# Fitting a nanobody to a bacterial mRNA interferase

How does a protein cover greasy side chains without stranding the charges beside them? That is the problem on this bacterial mRNA interferase, where a loop mixing nonpolar and basic residues lies near a glutamate-rich helix.

Here is our target: MGVVAKRFDVFLVNLDPTIGSEIQKTRPCVIVSPDEMNRYISTVIIAPMTTRGRIYPTRVICQFQGKDGQIVIDQIRTVDKSRLVKKIGQISQEEQREVLDILAEMFAE

And here is the starting nanobody: EVKLVESGGGLVQPGGSLRLSCAASGGTASGYILGWYRQTPGKQRDLVADIDLLGSKTYGDSVKGRFTISRDNTKNTVYLQMNSLKPEDTAVYYCARIDLTLRRRRYLETYYWGQGTQVTVSS

Structure prediction before any mutation:
Amino acid sequence: MGVVAKRFDVFLVNLDPTIGSEIQKTRPCVIVSPDEMNRYISTVIIAPMTTRGRIYPTRVICQFQGKDGQIVIDQIRTVDKSRLVKKIGQISQEEQREVLDILAEMFAE
Amino acid sequence: EVKLVESGGGLVQPGGSLRLSCAASGGTASGYILGWYRQTPGKQRDLVADIDLLGSKTYGDSVKGRFTISRDNTKNTVYLQMNSLKPEDTAVYYCARIDLTLRRRRYLETYYWGQGTQVTVSS
Repeated sequence: MGVVAKRFDVFLVNLDPTIGSEIQKTRPCVIVSPDEMNRYISTVIIAPMTTRGRIYPTRVICQFQGKDGQIVIDQIRTVDKSRLVKKIGQISQEEQREVLDILAEMFAE
Repeated sequence: EVKLVESGGGLVQPGGSLRLSCAASGGTASGYILGWYRQTPGKQRDLVADIDLLGSKTYGDSVKGRFTISRDNTKNTVYLQMNSLKPEDTAVYYCARIDLTLRRRRYLETYYWGQGTQVTVSS
């Protein structure tokens, strides 16, 4: 599958271990890895999105497809591109800036 | 500048009900919690209930099952429905906003307070 993944795209991502054909537990995730990486490596780095859970300083408040939620930067992970099911949108420019700010603050000296 | 304006306090008999409201305005943090604390003379402010932007709620143990917090995001207003009131619920009730920020791996909580509203439960 030749899925083109760009930074700040939102994809449905299959996060379950694959035993047979269990892909019902997919979640919206934001691509946070840079496009230079996304073009040349078989993996991408994602941050999951959720409408549940307590807000937290390492999470970015967002609105996506009419729902309030949060981008969970504290749970970033690397996934193989084969786990990317479908592009469903892109986060706003304001949310993109907050994602980068949170990443910078998390790993600051 | 954060402004918090409480209303709805008063005198009520045991077993009665009151509804508190707090209109919040201002502030720049995108992640924050709104809530209610209460204080009796000589004691610290205790959490009564809070609610975040996604609707996640926390209740103090002594009010679970009797009090309900809710918010109207379009009006930036938080409500506390207080049922089955007891004399022990008598206190000044403060609306609070708690801003959550991250600075160089430090989690920062900044509290803003309203002026307080008296709730008195007595026969």

Numbering runs sequentially along each chain, not by an antibody scheme. Each candidate makes substitutions in the template, our best binder so far, and is compared with it. All structures and outcomes are computed predictions, unconfirmed by experiment.

## 1. Thr101Pro and Tyr107Phe

We begin in the binder's third binding loop, CDR3, where Thr101 grazes target Pro57 and Tyr107 rests on target Tyr56, Pro57 and Thr58. With Thr101Pro and Tyr107Phe, predicted binding is much weaker. No reliable complex emerges; proline may distort the loop, but we cannot separate the substitutions.

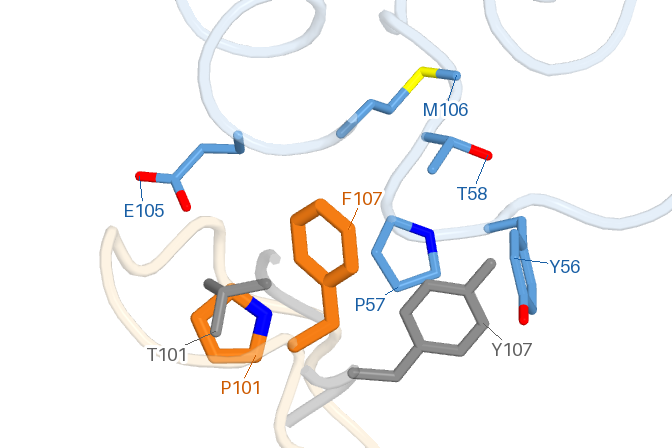
Tyr107Phe and Thr101Pro near target Tyr56, Pro57 and Thr58, with old side chains gray, new ones orange and target residues blue. In every panel, a dashed line is a polar contact in that particular model; the text goes by what most predictions agree on, which may be fewer bonds.

## 2. Leu54Gln and Arg105Tyr

Binder Leu54, in CDR2, lies against target Ile55, Asp68, Gly69 and Gln70; binder Arg105 hydrogen-bonds to the target backbone at Glu105, Ala108 and Glu109. Substituting glutamine and tyrosine brings a large predicted loss. The binder's placement becomes uncertain, perhaps because separate footholds suffer together.

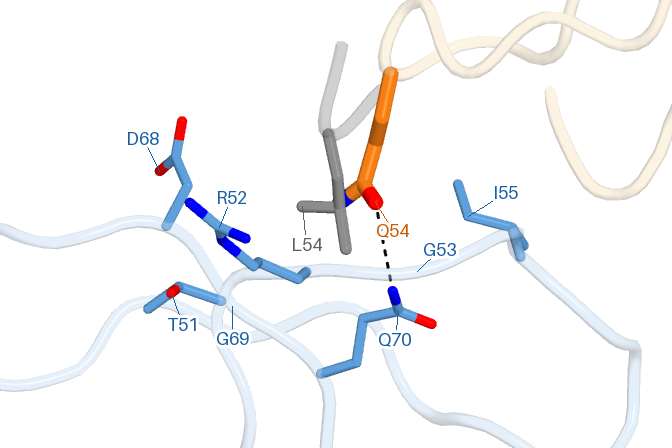
Leu54Gln beside target Ile55, Asp68, Gly69 and Gln70.

## 3. Leu54Phe and Leu100Val

Both binder leucines touch target Ile55. Enlarging one through Leu54Phe while shortening the other through Leu100Val ranks lower. We get no trustworthy geometry, but greasiness alone seems insufficient.

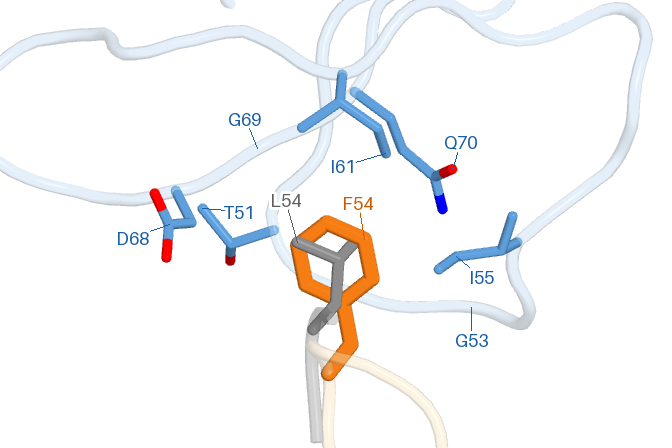
Leu54Phe near target Ile55, Ile61 and Gln70.

## 4. Arg105Tyr

Now take Arg105Tyr alone, replacing the side chain that reaches target Ala108 and Glu109. It scores below the template. Its contacts cannot be placed reliably, but the loss is milder than in candidate 2, suggesting that Leu54Gln does its own harm there.

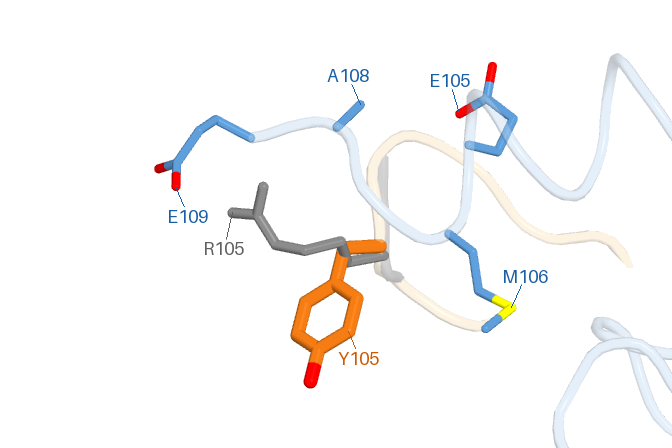
Arg105Tyr beside target Glu105, Ala108 and Glu109.

## 5. Asp50Leu and Leu54Ser

Asp50Leu replaces an acid salt-bridged to target Arg54, and Leu54Ser shrinks the side chain against target Ile55. The pair is predicted to be severely damaging. No dependable arrangement results, plausibly because charge pairing and nonpolar packing both go.

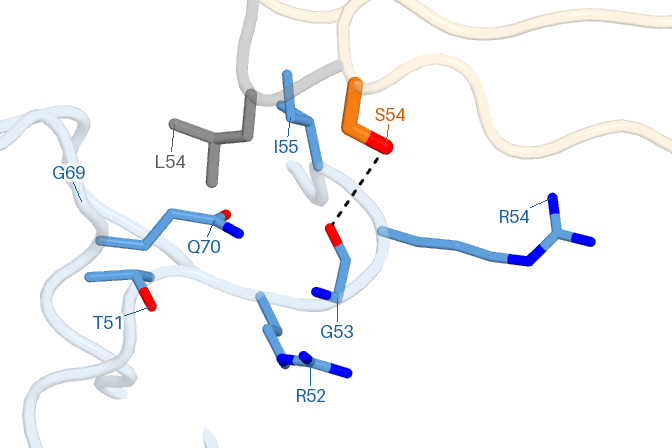
Leu54Ser near target Arg54, Ile55 and Gln70.

## 6. Ser30His and Thr101Tyr

Binder Ser30, in CDR1, hydrogen-bonds to target Glu98, while binder Thr101 skims target Pro57. Histidine and tyrosine here are predicted to be tolerated, without gain, so the template stays. His30 keeps the bond and leans on Glu98, Tyr101 remains peripheral, and binder Leu100 reaches Pro57. Extra contact need not mean improvement.

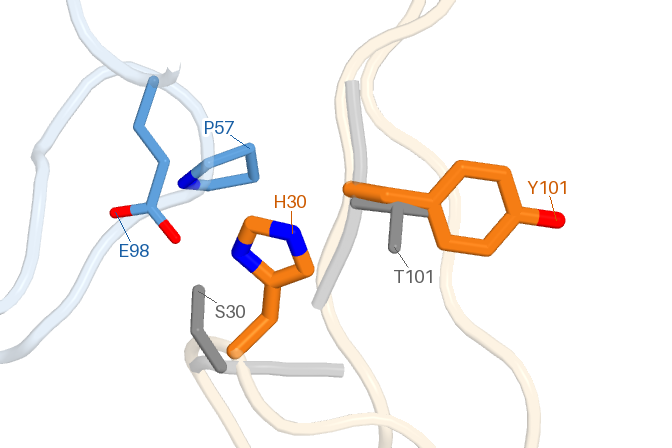
Ser30His and Thr101Tyr with target Pro57 and Glu98.

## 7. Thr58Lys and Tyr107Phe

The binder's Thr58 hardly reaches target Arg54, and its Tyr107 covers target Tyr56, Pro57 and Thr58. Thr58Lys with Tyr107Phe ranks higher and becomes the template. Lysine stays marginal and phenylalanine keeps the ring's partners, so contacts do not explain the gain. Proline now looks the likelier culprit in candidate 1.

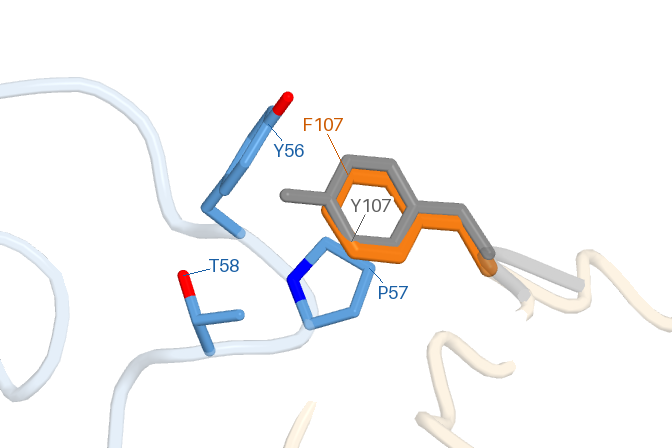
Tyr107Phe against target Tyr56, Pro57 and Thr58.

## 8. Arg105Gly

Binder Arg105 bonds backbone to backbone with target Glu105 and also meets target Ala108 and Glu109. Arg105Gly removes its side chain entirely. Predicted binding is stronger, and we carry glycine forward.

The Glu105 bond survives. Binder Arg104 now meets target Glu109, binder Leu102 trades target Ile102 for Thr58, and binder Ile33 leaves target Ile55. Glycine may let the loop settle in a way neither arginine nor tyrosine allows.

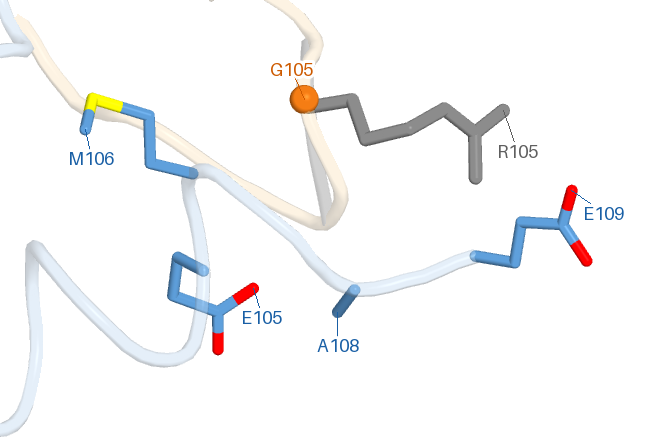
Arg105Gly alongside target Glu105, Ala108 and Glu109.

## 9. Leu102Asn and Arg104Lys

Binder Leu102 nestles among target Pro57, Thr58, Glu105 and Met106. Binder Arg104 touches target Glu109 and bonds through its backbone to Glu105. With Leu102Asn and Arg104Lys, the candidate scores far below the template. No credible complex forms in the model; a polar amide may suit this largely nonpolar patch poorly, though lysine could contribute.

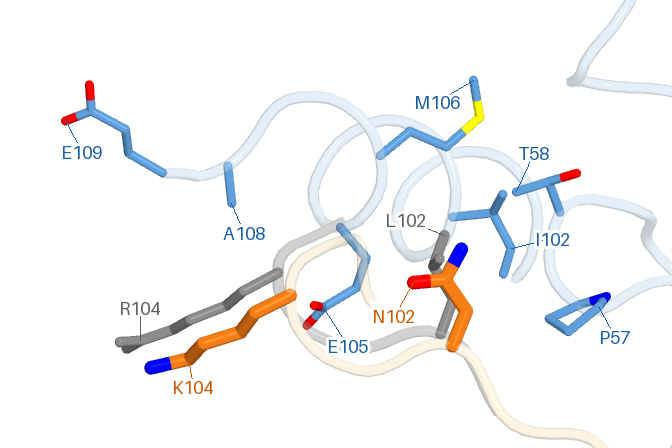
Leu102Asn and Arg104Lys near target Pro57, Glu105, Met106 and Glu109.

## 10. Leu54Tyr and Leu102Ile

Leu54Tyr puts a ring where leucine meets target Ile55 and Gly69, while Leu102Ile shifts the branch point of the residue against target Pro57 and Met106. The predicted loss is large. Tyr54 adds target Ile61 and a hydrogen bond to the Gly69 backbone, but binder Ile102 exchanges target Thr58 and Glu105 for target Ile102. Binder Phe107 also loses target Tyr56. Disturbed CDR3 packing may outweigh the additions.

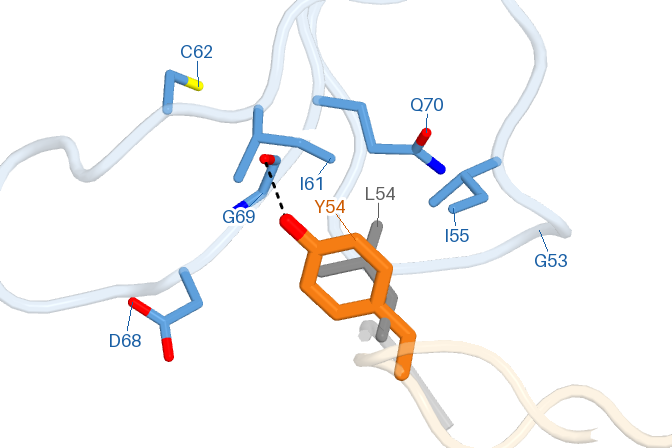
Leu54Tyr among target Ile55, Ile61 and Gly69.

## 11. Leu54Gln and Leu102Met

The same leucines, resting on target Ile55 and Pro57 respectively, now become glutamine and methionine. This candidate ranks lower. Gln54 retains only Ile55, Met102 misses Pro57, and binder Phe107 slips off target Tyr56. These flexible chains probably reproduce leucine's shape poorly.

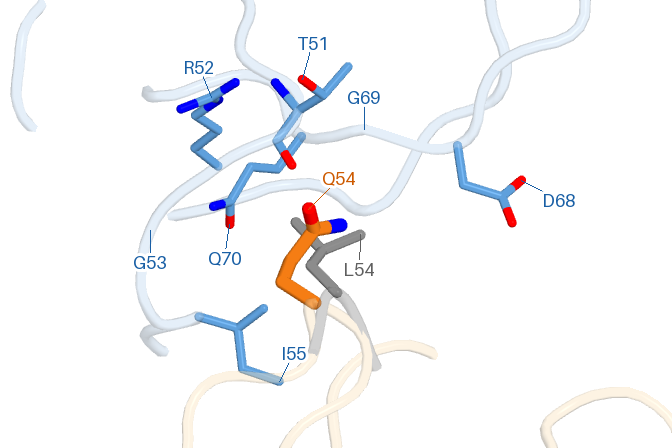
Leu54Gln with target Ile55, Asp68, Gly69 and Gln70.

## 12. Leu102Phe

What about Leu102Phe alone, where leucine touches target Pro57, Thr58, Glu105 and Met106? Predicted binding is weaker. The ring keeps those partners and adds target Ile102, so the contacts offer no explanation, although crowding is possible.

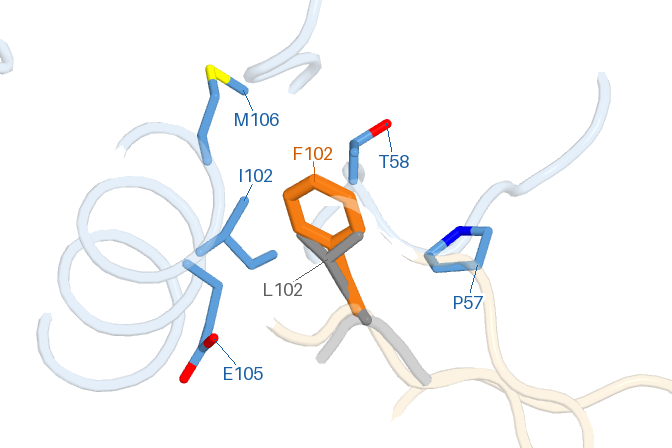
Leu102Phe amid target Pro57, Ile102 and Met106.

## 13. Arg104Tyr

Binder Arg104 lies against target Glu109, its backbone bonded to target Glu105. Arg104Tyr is predicted to be damaging. Tyrosine preserves these interactions and adds target Ala108, so the likely cost is losing positive charge beside an acidic surface.

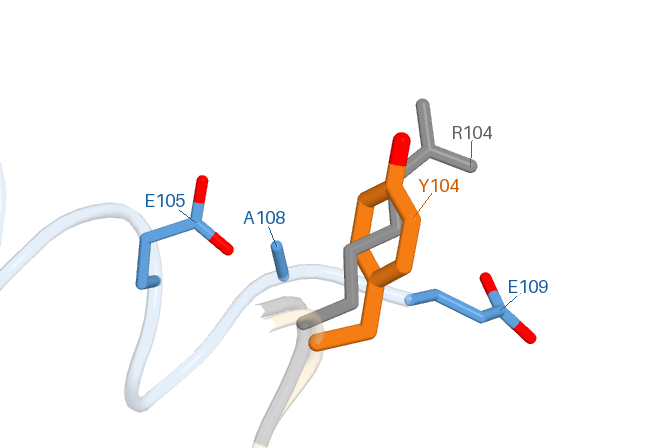
Arg104Tyr beside target Glu105, Ala108 and Glu109.

## 14. Gly31Lys and Thr101Ser

Binder Gly31 only brushes target Ile55 and Ile61, as binder Thr101 does target Pro57. Gly31Lys with Thr101Ser gives a predicted gain, and both enter the template.

Lys31 stretches across Ile55, Pro57 and Ile61 and hydrogen-bonds to the backbone of target Arg59, while Ser101 stays marginal. Binder Leu53 picks up Ile55, and binder Ser56 loses its backbone bond to target Arg54. Lysine filling vacant space is a plausible cause, though it is never tested alone.

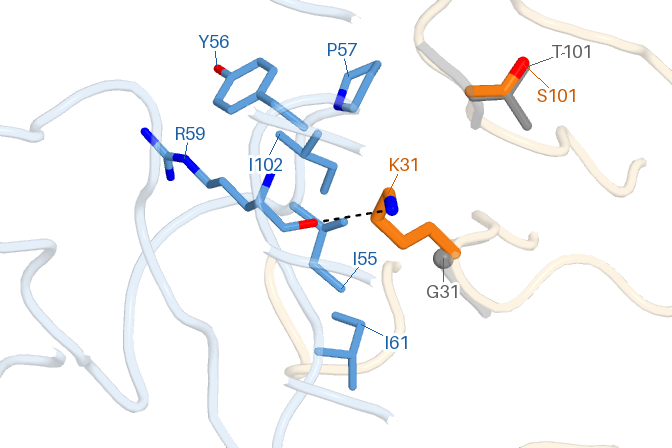
Gly31Lys and Thr101Ser near target Ile55, Pro57, Arg59 and Ile61.

## 15. Leu53Asp and Phe107Tyr

Leu53Asp puts charge where leucine touches target Ile55, and Phe107Tyr restores the hydroxyl on the ring covering target Tyr56, Pro57 and Thr58. The candidate ranks far lower. Tyrosine keeps those contacts, but Asp53 merely grazes target Ile61 and binder Lys31 loses Ile55. An acid in nonpolar surroundings is the likelier problem.

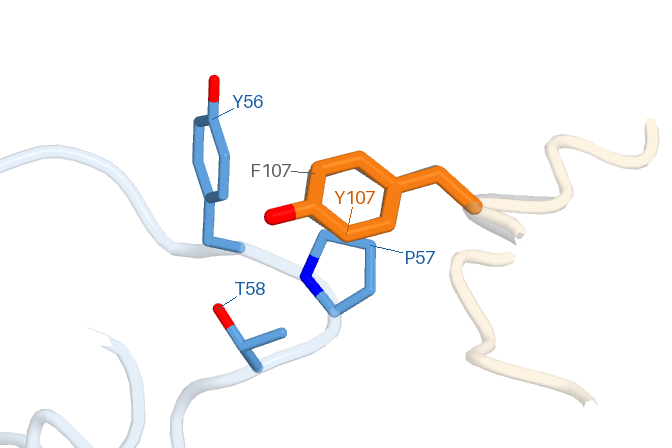
Phe107Tyr against target Tyr56, Pro57 and Thr58.

## 16. Asp50Trp and Leu100Ile

Binder Asp50 pairs with target Arg54, and binder Leu100 touches target Ile55. Substituting tryptophan and isoleucine produces a predicted loss. Trp50 rests on Arg54, Ile100 adds target Tyr56 and Pro57, and binder Ser56 bonds to the backbone of target Gly53. That may not repay the missing salt bridge, especially as binder Lys31 and Leu53 leave Ile55.

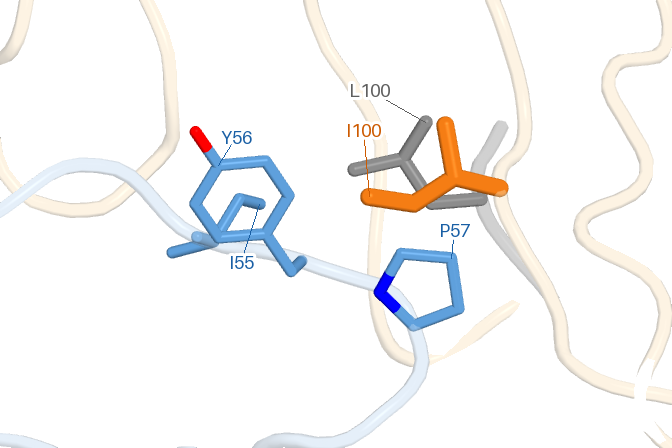
Leu100Ile near target Ile55, Tyr56 and Pro57.

## 17. Lys31Gly and Gly105Arg

Lys31Gly and Gly105Arg restore starting residues where lysine spans target Ile55, Pro57 and Ile61 and glycine bonds to target Glu105. Predicted binding is much weaker. Arg105 regains bonds to the target's terminal backbone, but Gly31 gives up the packing and the bond to target Arg59. Binder Ser101 remains and apparently cannot compensate.

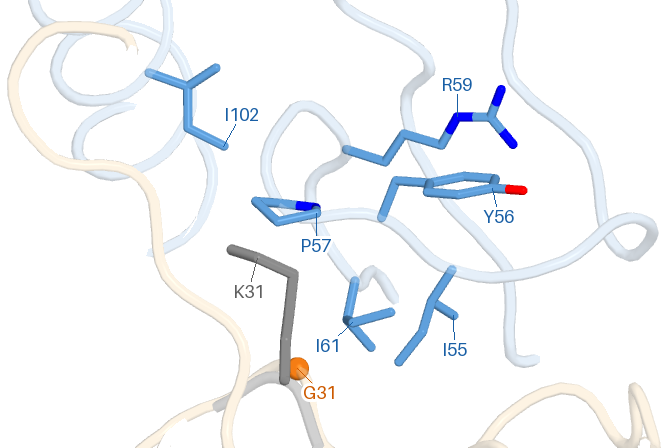
Lys31Gly beside target Ile55, Pro57, Arg59 and Ile61.

## 18. Phe107Gly

Phe107Gly removes the binder's ring from target Tyr56, Pro57 and Thr58. It scores far below the template. Glycine scarcely reaches Pro57, and binder Lys31 loses its packing on target Ile55 and Pro57 despite a new bond to the latter's backbone. The ring probably supports neighbouring contacts as well as its own.

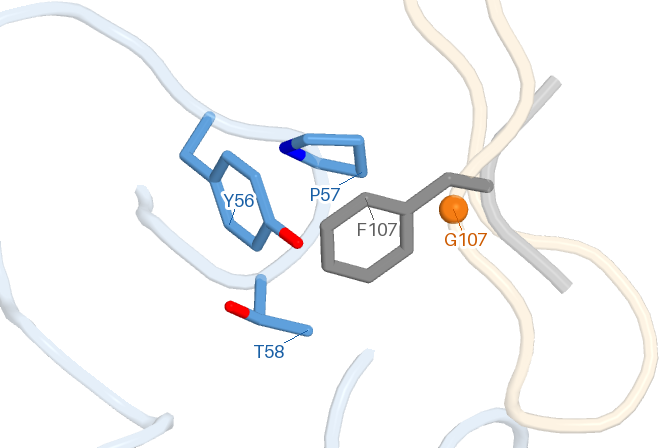
Phe107Gly with target Tyr56, Pro57 and Thr58.

## What this target asks of a binder

Our best design is candidate 14, carrying Gly31Lys, Thr58Lys, Thr101Ser, Arg105Gly and Tyr107Phe. It ranks far above the start, with a confidently modelled interface.

Here is its sequence: EVKLVESGGGLVQPGGSLRLSCAASGGTASKYILGWYRQTPGKQRDLVADIDLLGSKKYGDSVKGRFTISRDNTKNTVYLQMNSLKPEDTAVYYCARIDLSLRRGRFLETYYWGQGTQVTVSS

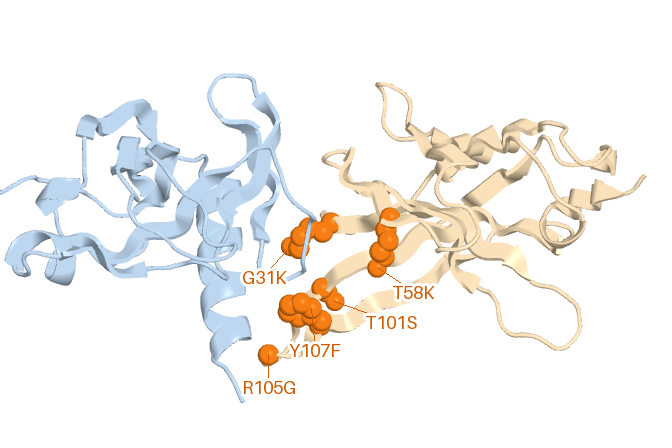
The final complex, target pale blue and binder pale orange, with side chains that differ from the start as orange spheres.

The predictions favor well-fitted nonpolar cover from target Ile55 to Thr58: leucines at binder positions 53, 54, 100 and 102, an aromatic ring at 107, and probably lysine's long chain at 31. The evidence is most direct for 102 and 107, each substituted alone.

Around that core, they favor complementary charge, with binder Asp50 facing target Arg54 and binder Arg104 near target Glu109. Binder Arg103, never varied, forms a salt bridge with target Glu105 in the final model. At binder position 105, glycine does best and still supplies the backbone bond.

They disfavor polar replacements for the leucines, an aromatic ring at 102, 104 or 105, removal of the ring at 107, and possibly proline at the otherwise permissive 101. In these models, shape and charge matter more than simply touching more of the target.